# Side-chain swaps in a nanobody against an archaeal M23 metallopeptidase

The target was an M23 family metallopeptidase from an archaeon.

Target sequence, possibly a single domain of the protein: MKKMFWPVPSTKKNVPKSKFKKGFGRNKEGGRFHCGTDILAKYGSNIIAIESGLIKNIFLFTYLELDQFNKYENTYAIAIQHEKGNYALYCELQKPKLKIGQKVKAGQLIGKVGRIFVHKPKHTMLHFEYHSKLPNSTTKWYKGKRPKSLLSSTKYLQCI

Starting nanobody, numbered sequentially along the chain: QVQLVESGGGLVQAGGSLRLSCAASGFTIDFSLLRWYRQAPGKEREWVAAIMAYGDRTYYADSVKGRFTISRDNAKNTVYLQMNSLKPEDTAVYYCNVIRVGVDVELLDYWGQGTQVTVSA

Predicted complex (target, then binder):
């Protein structure tokens, strides 16, 4: 049995409950549902890999050009395929220093908590998603239409 | 080689509609940030709309909100701009833009050649 790590070591393990604020399946504006779990953490907090795996993709998670006062910052997501085949998405990161195709070990530093609003650092977090296959970029959860590949990040994080 | 080709521009009367298309080749638009810009004569290029690299979240400039809709079809490797209730001030060359993350996490920024939209009074 390989060891799993809590992905934000500066925080105590506390998995938000499904359908509650910060949790998987929470109702969002516009009939959308929360596709992951939010772990509040300060800007720049270390993020480590829960399990060993292979980085399958790195992509922009947020990018806005409307910040005339530097209110916005790019955030990134890393998709890691675990050895058992499922995909963990670590979202709202600062620019990663790792590369697409790189192997990572459980507990390895993979990034740091980013921010979308430069002036609101207390609203920073790791947004974490769990999938049975690499998600399509149009993956979304609207009322009554949960993507079949979208797994409960709540159940996954509870196994740590 | 990466290539972006816009189409669907033309001359239209005020109040009319047009649908712009931007077909990508040399890469898939999956996990790409997709944007539309426009440039009117004598003015700086301005942002019009964006659809994020992950999830279907869209954003619009205030001047087009409620009238324009950006969308993507990953199967056709194409991004669209549906323009309704067109006004003469929408007259511009419209550019498709793609930003993707390369293997070394570098930002790769691609532009099309543009398509002319002219809205007559």
């Amino acid at each position: 049995m390989k060891k799993m790590f809590w992905p934000v070591p500066s925080t105590k393990k506390n998995v938000p409950k499904s359908k509650f604020k910060k949790g998987f399946g929470r109702n969002k504006e516009g009939g959308r549902f929360h596709c992951g779990t939010d772990i509040l953490a300060k800007y720049g907090s270390n993020i480590i890999a829960i399990e060993s795996g292979l980085i399958k993709n790195i992509f922009l998670f947020t990018y806005l050009e409307l910040d005339q006062f530097n209110k916005y910052e790019n955030t990134y997501a890393i998709a890691i395929q675990h050895e058992k085949g499922n995909y963990a998405l670590y979202c709202e990161l600062q620019k990663p220093k790792l590369k697409i195709g790189q192997k990572v070990k459980a507990g390895q530093l993979i990034g740091k908590v980013g921010r979308i609003f430069v002036h609101k650092p207390k609203h920073t977090m790791l947004h974490f998603e769990y999938h049975s296959k690499l998600p399509n970029s149009t993956t979304k959860w609207y009322k009554g239409k949960r993507p079949k590949s979208l797994l409960s990040s709540t159940k996954y994080l509870q196994c740590i | 080689q990466v290539q972006l080709v816009e189409s669907g521009g033309g001359l239209v009367q005020a109040g009319g509609s047009l649908r712009l298309s931007c077909a990508a080749s040399g890469f898939t638009i999956d996990f790409s940030l997709l944007r539309w810009y426009r440039q009117a004569p004598g003015k700086e290029r301005e942002w019009v709309a964006a659809i994020m690299a992950y999830g279907d979240r869209t954003y619009y400039a205030d001047s087009v909100k409620g009238r324009f809709t950006i969308s993507r079809d990953n199967a056709k490797n194409t991004v669209y701009l549906q323009m309704n209730s067109l006004k003469p001030e929408d007259t511009a060359v419209y550019y498709c833009n793609v930003i993707r993350v390369g293997v070394d996490v570098e930002l790769l920024d691609y532009w099309g050649q543009g398509t002319q939209v002219t809205v007559s009074a």

Every structure and outcome below reflects a computed prediction of the interface, not a laboratory measurement.

## Variant 1: p.Arg35Lys

The binder with p.Arg35Lys was expected to bind the target more avidly than the starting design. In CDR1, Arg35 had formed a salt bridge with target Glu65. Lysine preserved that charge pair and also rested against target Leu66, which may explain the gain, although nearby contacts shifted too. This variant became the incumbent, the best design so far and the basis for further swaps.

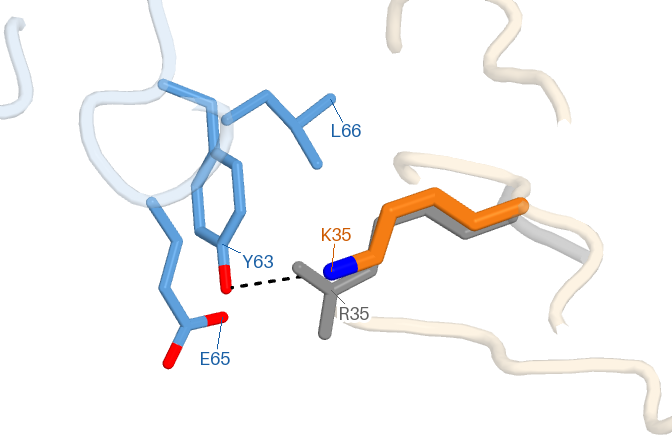
The p.Arg35Lys swap, with the old side chain in gray, the new one in orange and target Tyr63, Glu65 and Leu66 in blue. In every panel, a dashed line is a polar contact in that particular model; a bond that most other predictions lack is treated as absent in the text.

## Variant 2: p.Tyr54Arg and p.Val101Leu

The pair p.Tyr54Arg and p.Val101Leu was flagged in the prediction as probably binding far more loosely than the incumbent. Tyr54 in CDR2 had nestled among target Phe59, Phe61, Leu89 and Pro135 and hydrogen-bonded to Glu129. Val101 in CDR3 had met target Ile58, Phe59 and Tyr76. The variant could not be placed reliably and was dropped. Added charge or added bulk could have disturbed these hydrophobic sites, but their effects were inseparable.

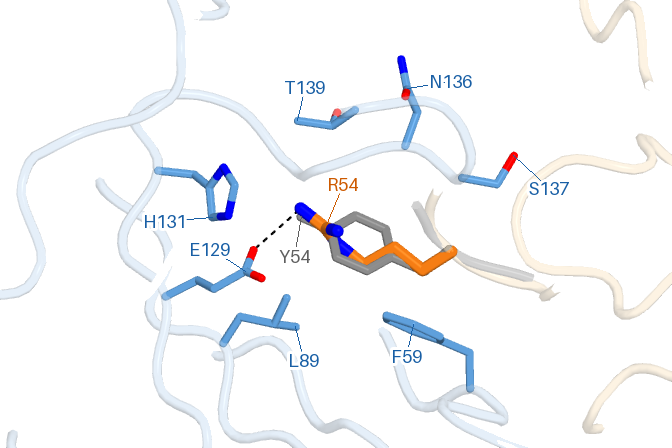
The p.Tyr54Arg swap with target Phe59, Leu89, Glu129, His131 and nearby residues.

## Variant 3: p.Leu107Phe

Under p.Leu107Phe, the interface was predicted to become much weaker than the incumbent's. Leu107 in CDR3 had leaned against target Leu60, whereas phenylalanine yielded no trustworthy binding geometry. Both side chains are hydrophobic, so the ring's size or shape was the likelier problem. Leucine stayed.

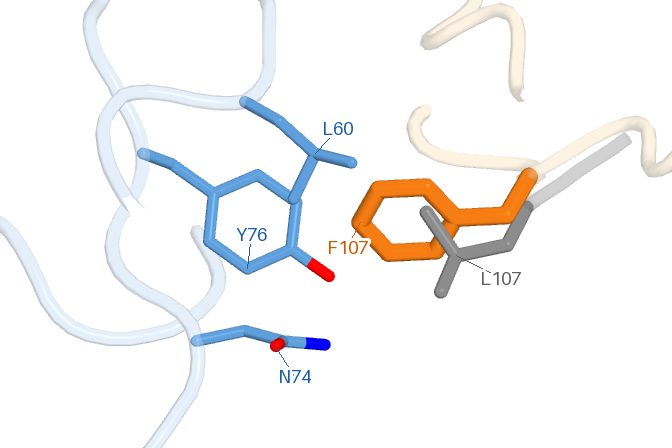
The p.Leu107Phe variant laid onto the earlier design's pose, beside target Leu60, Asn74 and Tyr76.

## Variant 4: p.Tyr54Leu

The modeled complex suggested that p.Tyr54Leu loosened binding relative to the incumbent. Leucine still reached target Phe59 and Phe61, but lost Leu89, Pro135 and the hydrogen bond to Glu129. Binder Asp30 and Arg72 also lost their hydrogen bonds to target Ser137. Hydrophobic character alone apparently could not replace tyrosine's reach and polar tip, and the swap was discarded.

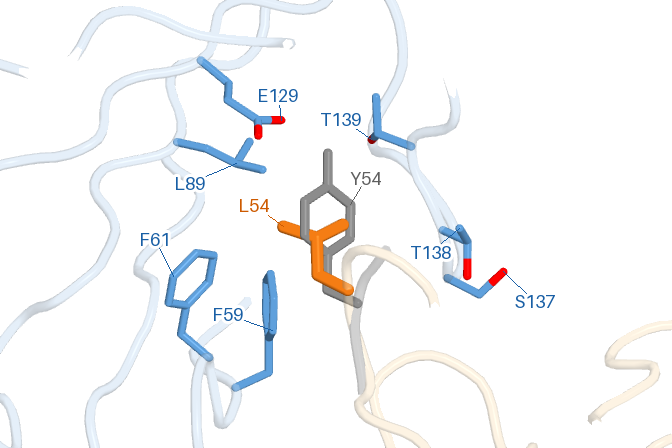
The p.Tyr54Leu swap among target residues including Phe59, Phe61, Leu89 and Glu129.

## Variant 5: p.Gly102Ile

Bearing p.Gly102Ile, the binder was predicted to bind far less strongly than the incumbent. Gly102 in CDR3 had only grazed target Ile100, and the variant had no dependable placement, so contacts did not explain the loss. Glycine may have permitted a loop conformation that a bulky, β-branched residue could not adopt. It was retained.

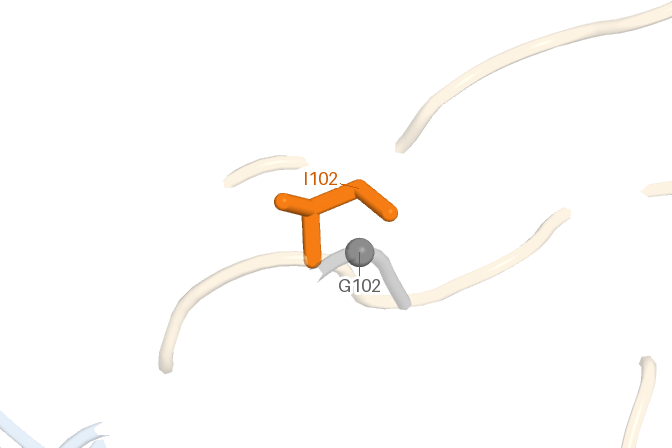
The p.Gly102Ile variant laid onto the earlier design's pose, with no target residue near enough to draw.

## Variant 6: p.Val103Pro and p.Asp104Asn

The variant with p.Val103Pro and p.Asp104Asn behaved in the prediction as a better binder than the incumbent. In CDR3, Val103 had shared a backbone hydrogen bond with target Ile100, whereas proline merely brushed Lys99 and Ile100. Binder Asn104 stayed against target Lys99, replacing aspartate's salt bridge with a hydrogen bond.

Elsewhere, binder Leu33 and Ala53 gained contact with target Leu60, and binder Phe31 with target Ser137. Proline may have stiffened the loop in a useful shape, but neither swap was tested alone. Both passed into the new incumbent.

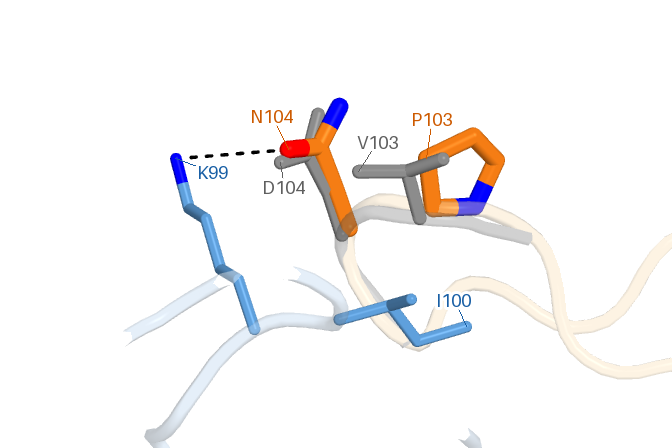
The p.Val103Pro and p.Asp104Asn swaps beside target Lys99 and Ile100.

## Variant 7: p.Val101Ala

The binder with p.Val101Ala was expected to bind far less avidly than the incumbent. Valine had sat against target Ile58, Phe59 and Tyr76, and with alanine no reliable complex emerged. Trimming the side chain probably left this hydrophobic patch poorly filled. Val101 remained in the binder.

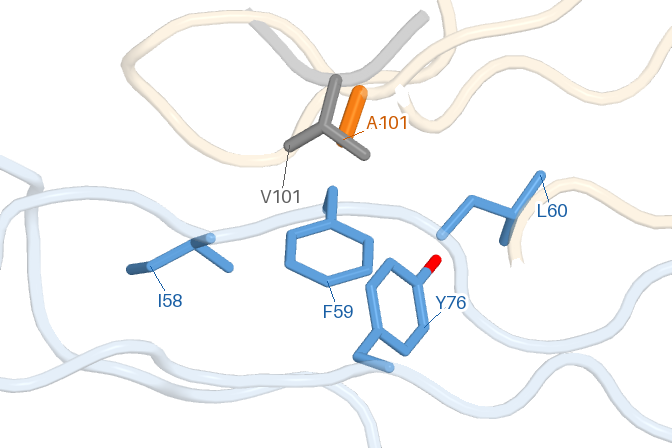
The p.Val101Ala swap with target Ile58, Phe59, Leu60 and Tyr76.

## Variant 8: p.Gly55Glu

The swap p.Gly55Glu was flagged as probably indistinguishable from the incumbent in predicted binding. In CDR2, glutamate kept glycine's backbone hydrogen bond to target Ser137, adding a salt bridge with Arg32 and contact with Lys140. However, it approached the negative charge of target Glu129, and binder Leu33 and Ala53 lost touch with target Leu60. Gains and costs seemingly canceled, and the incumbent stood.

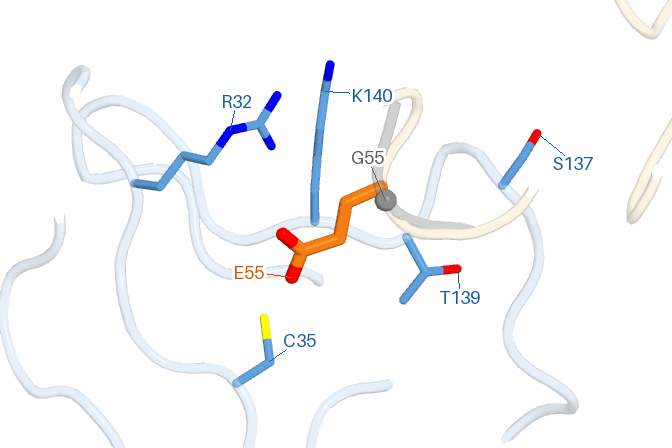
The p.Gly55Glu swap with target Arg32, Cys35, Ser137, Thr139 and Lys140.

## Variant 9: p.Tyr54Asn and p.Leu107Ile

Under p.Tyr54Asn and p.Leu107Ile, the computed interface became much weaker than the incumbent's. Binder Ile107 maintained leucine's contact with target Leu60. The small, polar Asn54, however, only skimmed target Phe61 and the Ser137 to Thr139 stretch, and made no bond to Glu129. Losing tyrosine looked the likelier cause, though the pairing prevented firm attribution. Neither swap was kept.

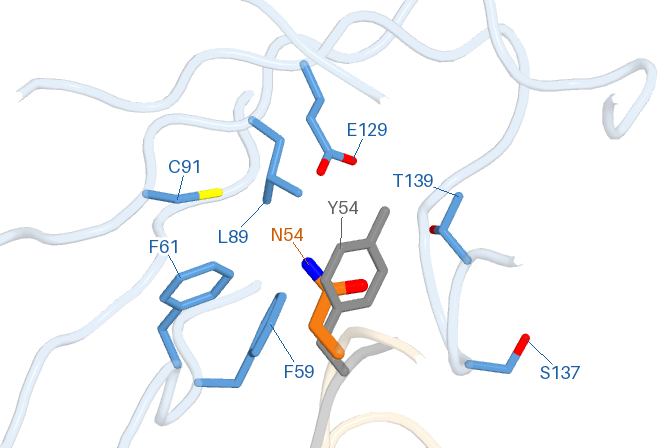
The p.Tyr54Asn swap with target Phe59, Phe61, Leu89, Glu129 and their neighbors.

## Variant 10: p.Leu33Gly

The modeled complex suggested that p.Leu33Gly greatly loosened binding compared with the incumbent. Leu33 in CDR1 had spanned target Leu60 and Tyr63, while glycine retained only a faint contact with Tyr63. Removing the side chain probably uncovered nonpolar surface and may have made the backbone more flexible. The swap was rejected.

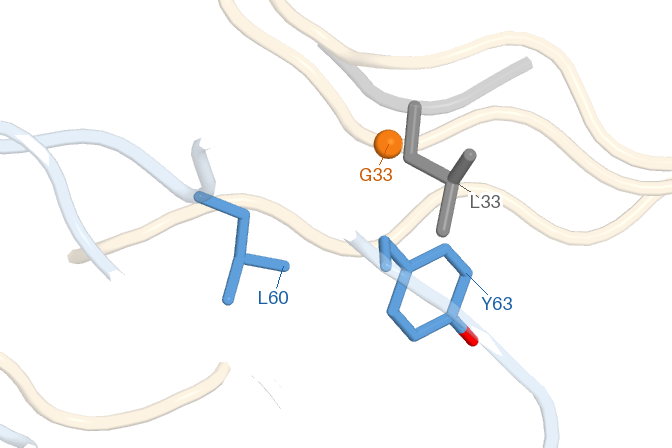
The p.Leu33Gly swap beside target Leu60 and Tyr63.

## Variant 11: p.Tyr54Ile

Bearing p.Tyr54Ile, the binder was computed to bind much less strongly than the incumbent. Isoleucine touched target Phe59, Phe61 and Pro135 but gave up tyrosine's contacts with Leu89, Glu129 and Ser137. Binder Asp30 also lost its hydrogen bonds to target Ser137. A short, branched side chain seemed unable to fill the site, so tyrosine stayed.

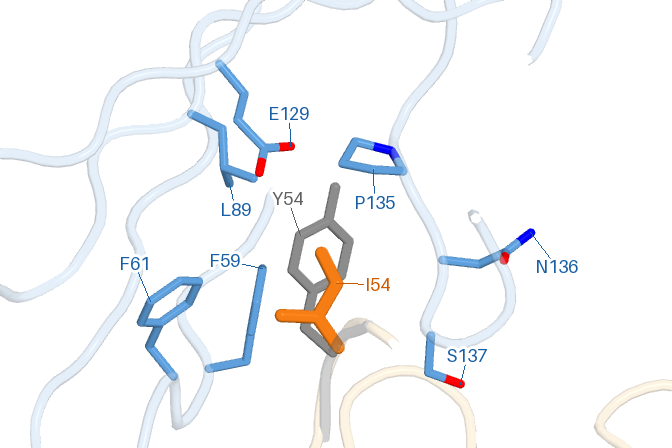
The p.Tyr54Ile swap among target residues including Phe59, Phe61, Leu89, Glu129 and Pro135.

## Variant 12: p.Tyr54Phe

Variant p.Tyr54Phe behaved in the model as a poorer binder than the incumbent and was set aside. The ring still lay against target Phe59, Phe61, Leu89 and Glu129, and touched Thr138 instead of Pro135 and Ser137. The hydrogen bond to target Glu129 disappeared. Because phenylalanine lacks only tyrosine's hydroxyl, the comparison suggested that this group contributed beyond the ring itself.

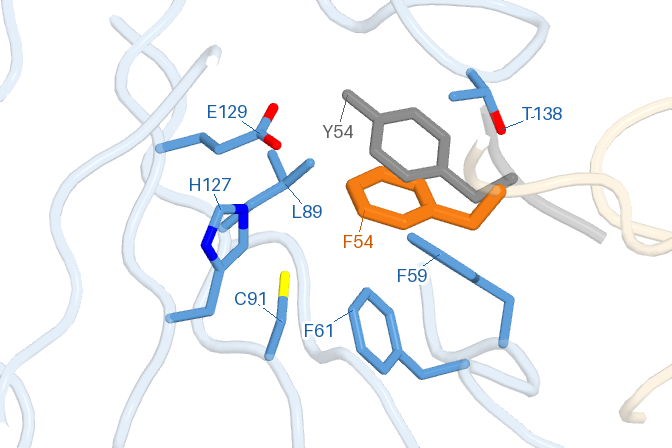
The p.Tyr54Phe swap with target Phe59, Phe61, Leu89, Glu129, Thr138 and nearby residues.

## Variant 13: p.Leu107Gly

The binder with p.Leu107Gly was expected to bind far less avidly than the incumbent. The side chain that had met target Leu60 was gone, and the binder's position became uncertain. Together with the phenylalanine result, this implied a need for a medium-sized hydrophobic residue. The incumbent was unchanged.

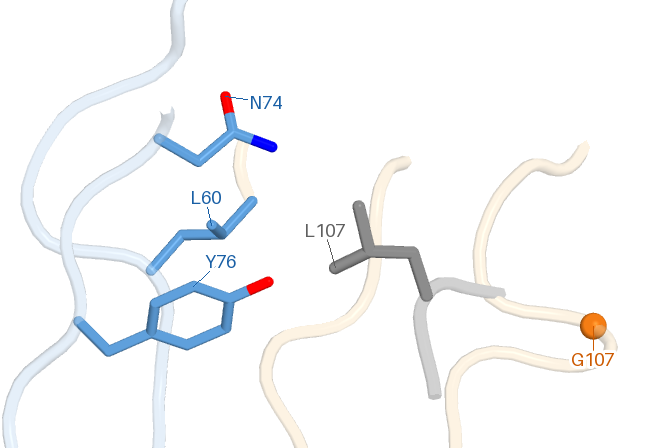
The p.Leu107Gly variant laid onto the earlier design's pose, near target Leu60, Asn74 and Tyr76.

## Variant 14: p.Phe31Leu and p.Tyr59Trp

The combination of p.Phe31Leu and p.Tyr59Trp was flagged by the prediction as probably a much looser binder than the incumbent. Leu31 in CDR1 kept contact with target Phe59 and Asn136 but not Ser137, while Trp59 in CDR2 met target Leu66 as tyrosine had. Binder Asp30 lost its hydrogen bonds to target Ser137, and binder Ala53 parted from target Leu60. Either swap might have shifted how the binder sat, and both were dropped.

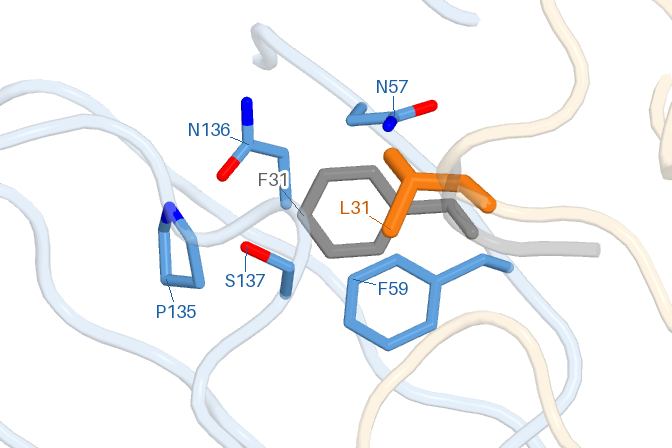
The p.Phe31Leu swap with target Asn57, Phe59, Pro135, Asn136 and Ser137.

## Variant 15: p.Tyr54Arg and p.Gly55Leu

Under p.Tyr54Arg and p.Gly55Leu, the interface was predicted to become far weaker than the incumbent's. Binder Arg54 formed a salt bridge with target Glu129 and still touched Phe61, but left Phe59, Leu89 and Pro135. Binder Leu55 met target Thr62 and lost glycine's backbone bond to Ser137. The new charge pair apparently could not offset these losses, although neither swap's share was isolated. Neither was carried forward.

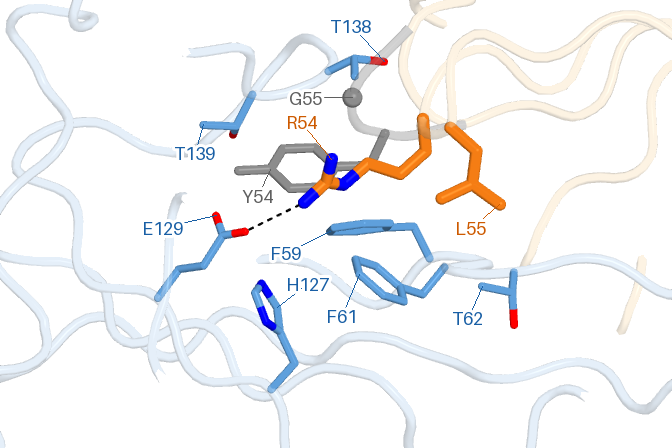
The p.Tyr54Arg and p.Gly55Leu swaps among target residues including Phe59, Phe61, Thr62 and Glu129.

## Variant 16: p.Phe31Asn

The modeled complex suggested that p.Phe31Asn loosened binding relative to the incumbent. Asparagine stayed against target Phe59 and gained a hydrogen bond to Asn57, but lost phenylalanine's contacts with Asn136 and Ser137. The broad aromatic surface was probably worth more than the added polar bond, and the binder kept Phe31.

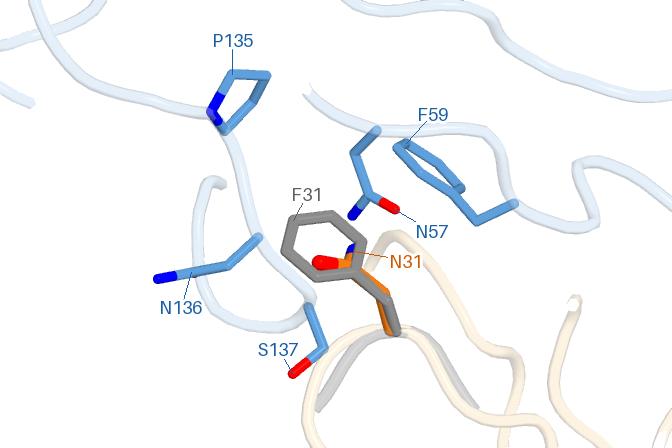
The p.Phe31Asn swap beside target Asn57, Phe59, Pro135, Asn136 and Ser137.

## Variant 17: p.Leu33Asp

Bearing p.Leu33Asp, the binder was predicted to bind much less strongly than the incumbent. Leucine had covered target Leu60 and Tyr63, whereas aspartate gave no credible arrangement of the complex. Burying a carboxylate against such residues is generally costly. As with glycine here, the result pointed to a need for nonpolar bulk, and leucine stayed.

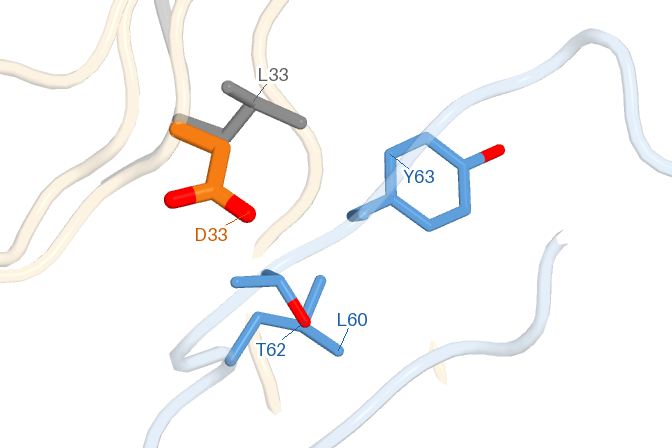
The p.Leu33Asp swap with target Leu60, Thr62 and Tyr63.

## Variant 18: p.Arg57Tyr

Variant p.Arg57Tyr behaved in the prediction as an improved binder over the incumbent. Arg57 in CDR2 had made no consistent target contact, and in the starting design it had lain near the like-charged target Arg32. Tyrosine rested against Arg32 and hydrogen-bonded to target Lys28, while the backbone of binder Gly55 gained a hydrogen bond to target Arg32. A neutral, polar ring probably suited this basic patch better than another positive charge. The swap was kept.

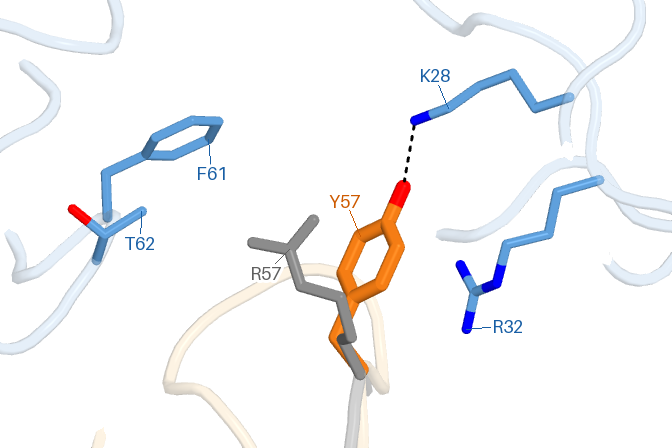
The p.Arg57Tyr swap with target Lys28, Arg32, Phe61 and Thr62.

## The resulting design

The best design overall carried p.Arg35Lys, p.Arg57Tyr, p.Val103Pro and p.Asp104Asn. It was predicted to bind far better than the starting nanobody, and its interface was modeled with confidence.

Final sequence: QVQLVESGGGLVQAGGSLRLSCAASGFTIDFSLLKWYRQAPGKEREWVAAIMAYGDYTYYADSVKGRFTISRDNAKNTVYLQMNSLKPEDTAVYYCNVIRVGPNVELLDYWGQGTQVTVSA

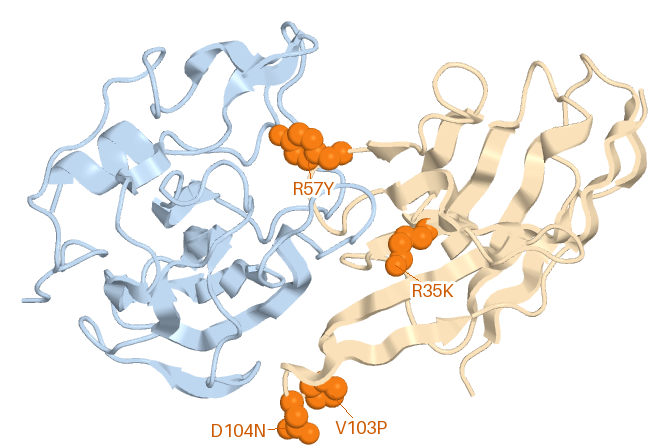
The whole final complex, with the target in pale blue, the binder in pale orange and side chains that differ from the start as orange spheres.

## What the predictions favored for this target

The predictions favored well-fitted hydrophobic side chains over the target surface running from Ile58 to Tyr63, together with Tyr76. On the binder, these were leucine at 33 and 107, valine at 101 and phenylalanine at 31. Binder Tyr54 outperformed every replacement tried, apparently because its ring filled a hydrophobic site while its hydroxyl reached target Glu129.

Around this core, they favored tyrosine at binder position 57, facing target Lys28 and Arg32. In CDR3 they favored glycine at 102, followed by proline and asparagine as a pair. Lysine was preferred to arginine at binder position 35, although its salt bridge with target Glu65 was not among the final contacts. Hydrogen bonds from binder Asp30 to target Ser137 also seemed worth preserving, since several poorer variants lost them, though Asp30 itself was never swapped.

The predictions argued against shrinking binder residues 33, 101 or 107, placing an acid at 33, putting a phenyl ring at 107 or adding bulk at 102. They also disfavored giving up aromatic contact at 31 or 54, even when a new hydrogen bond or salt bridge came in exchange.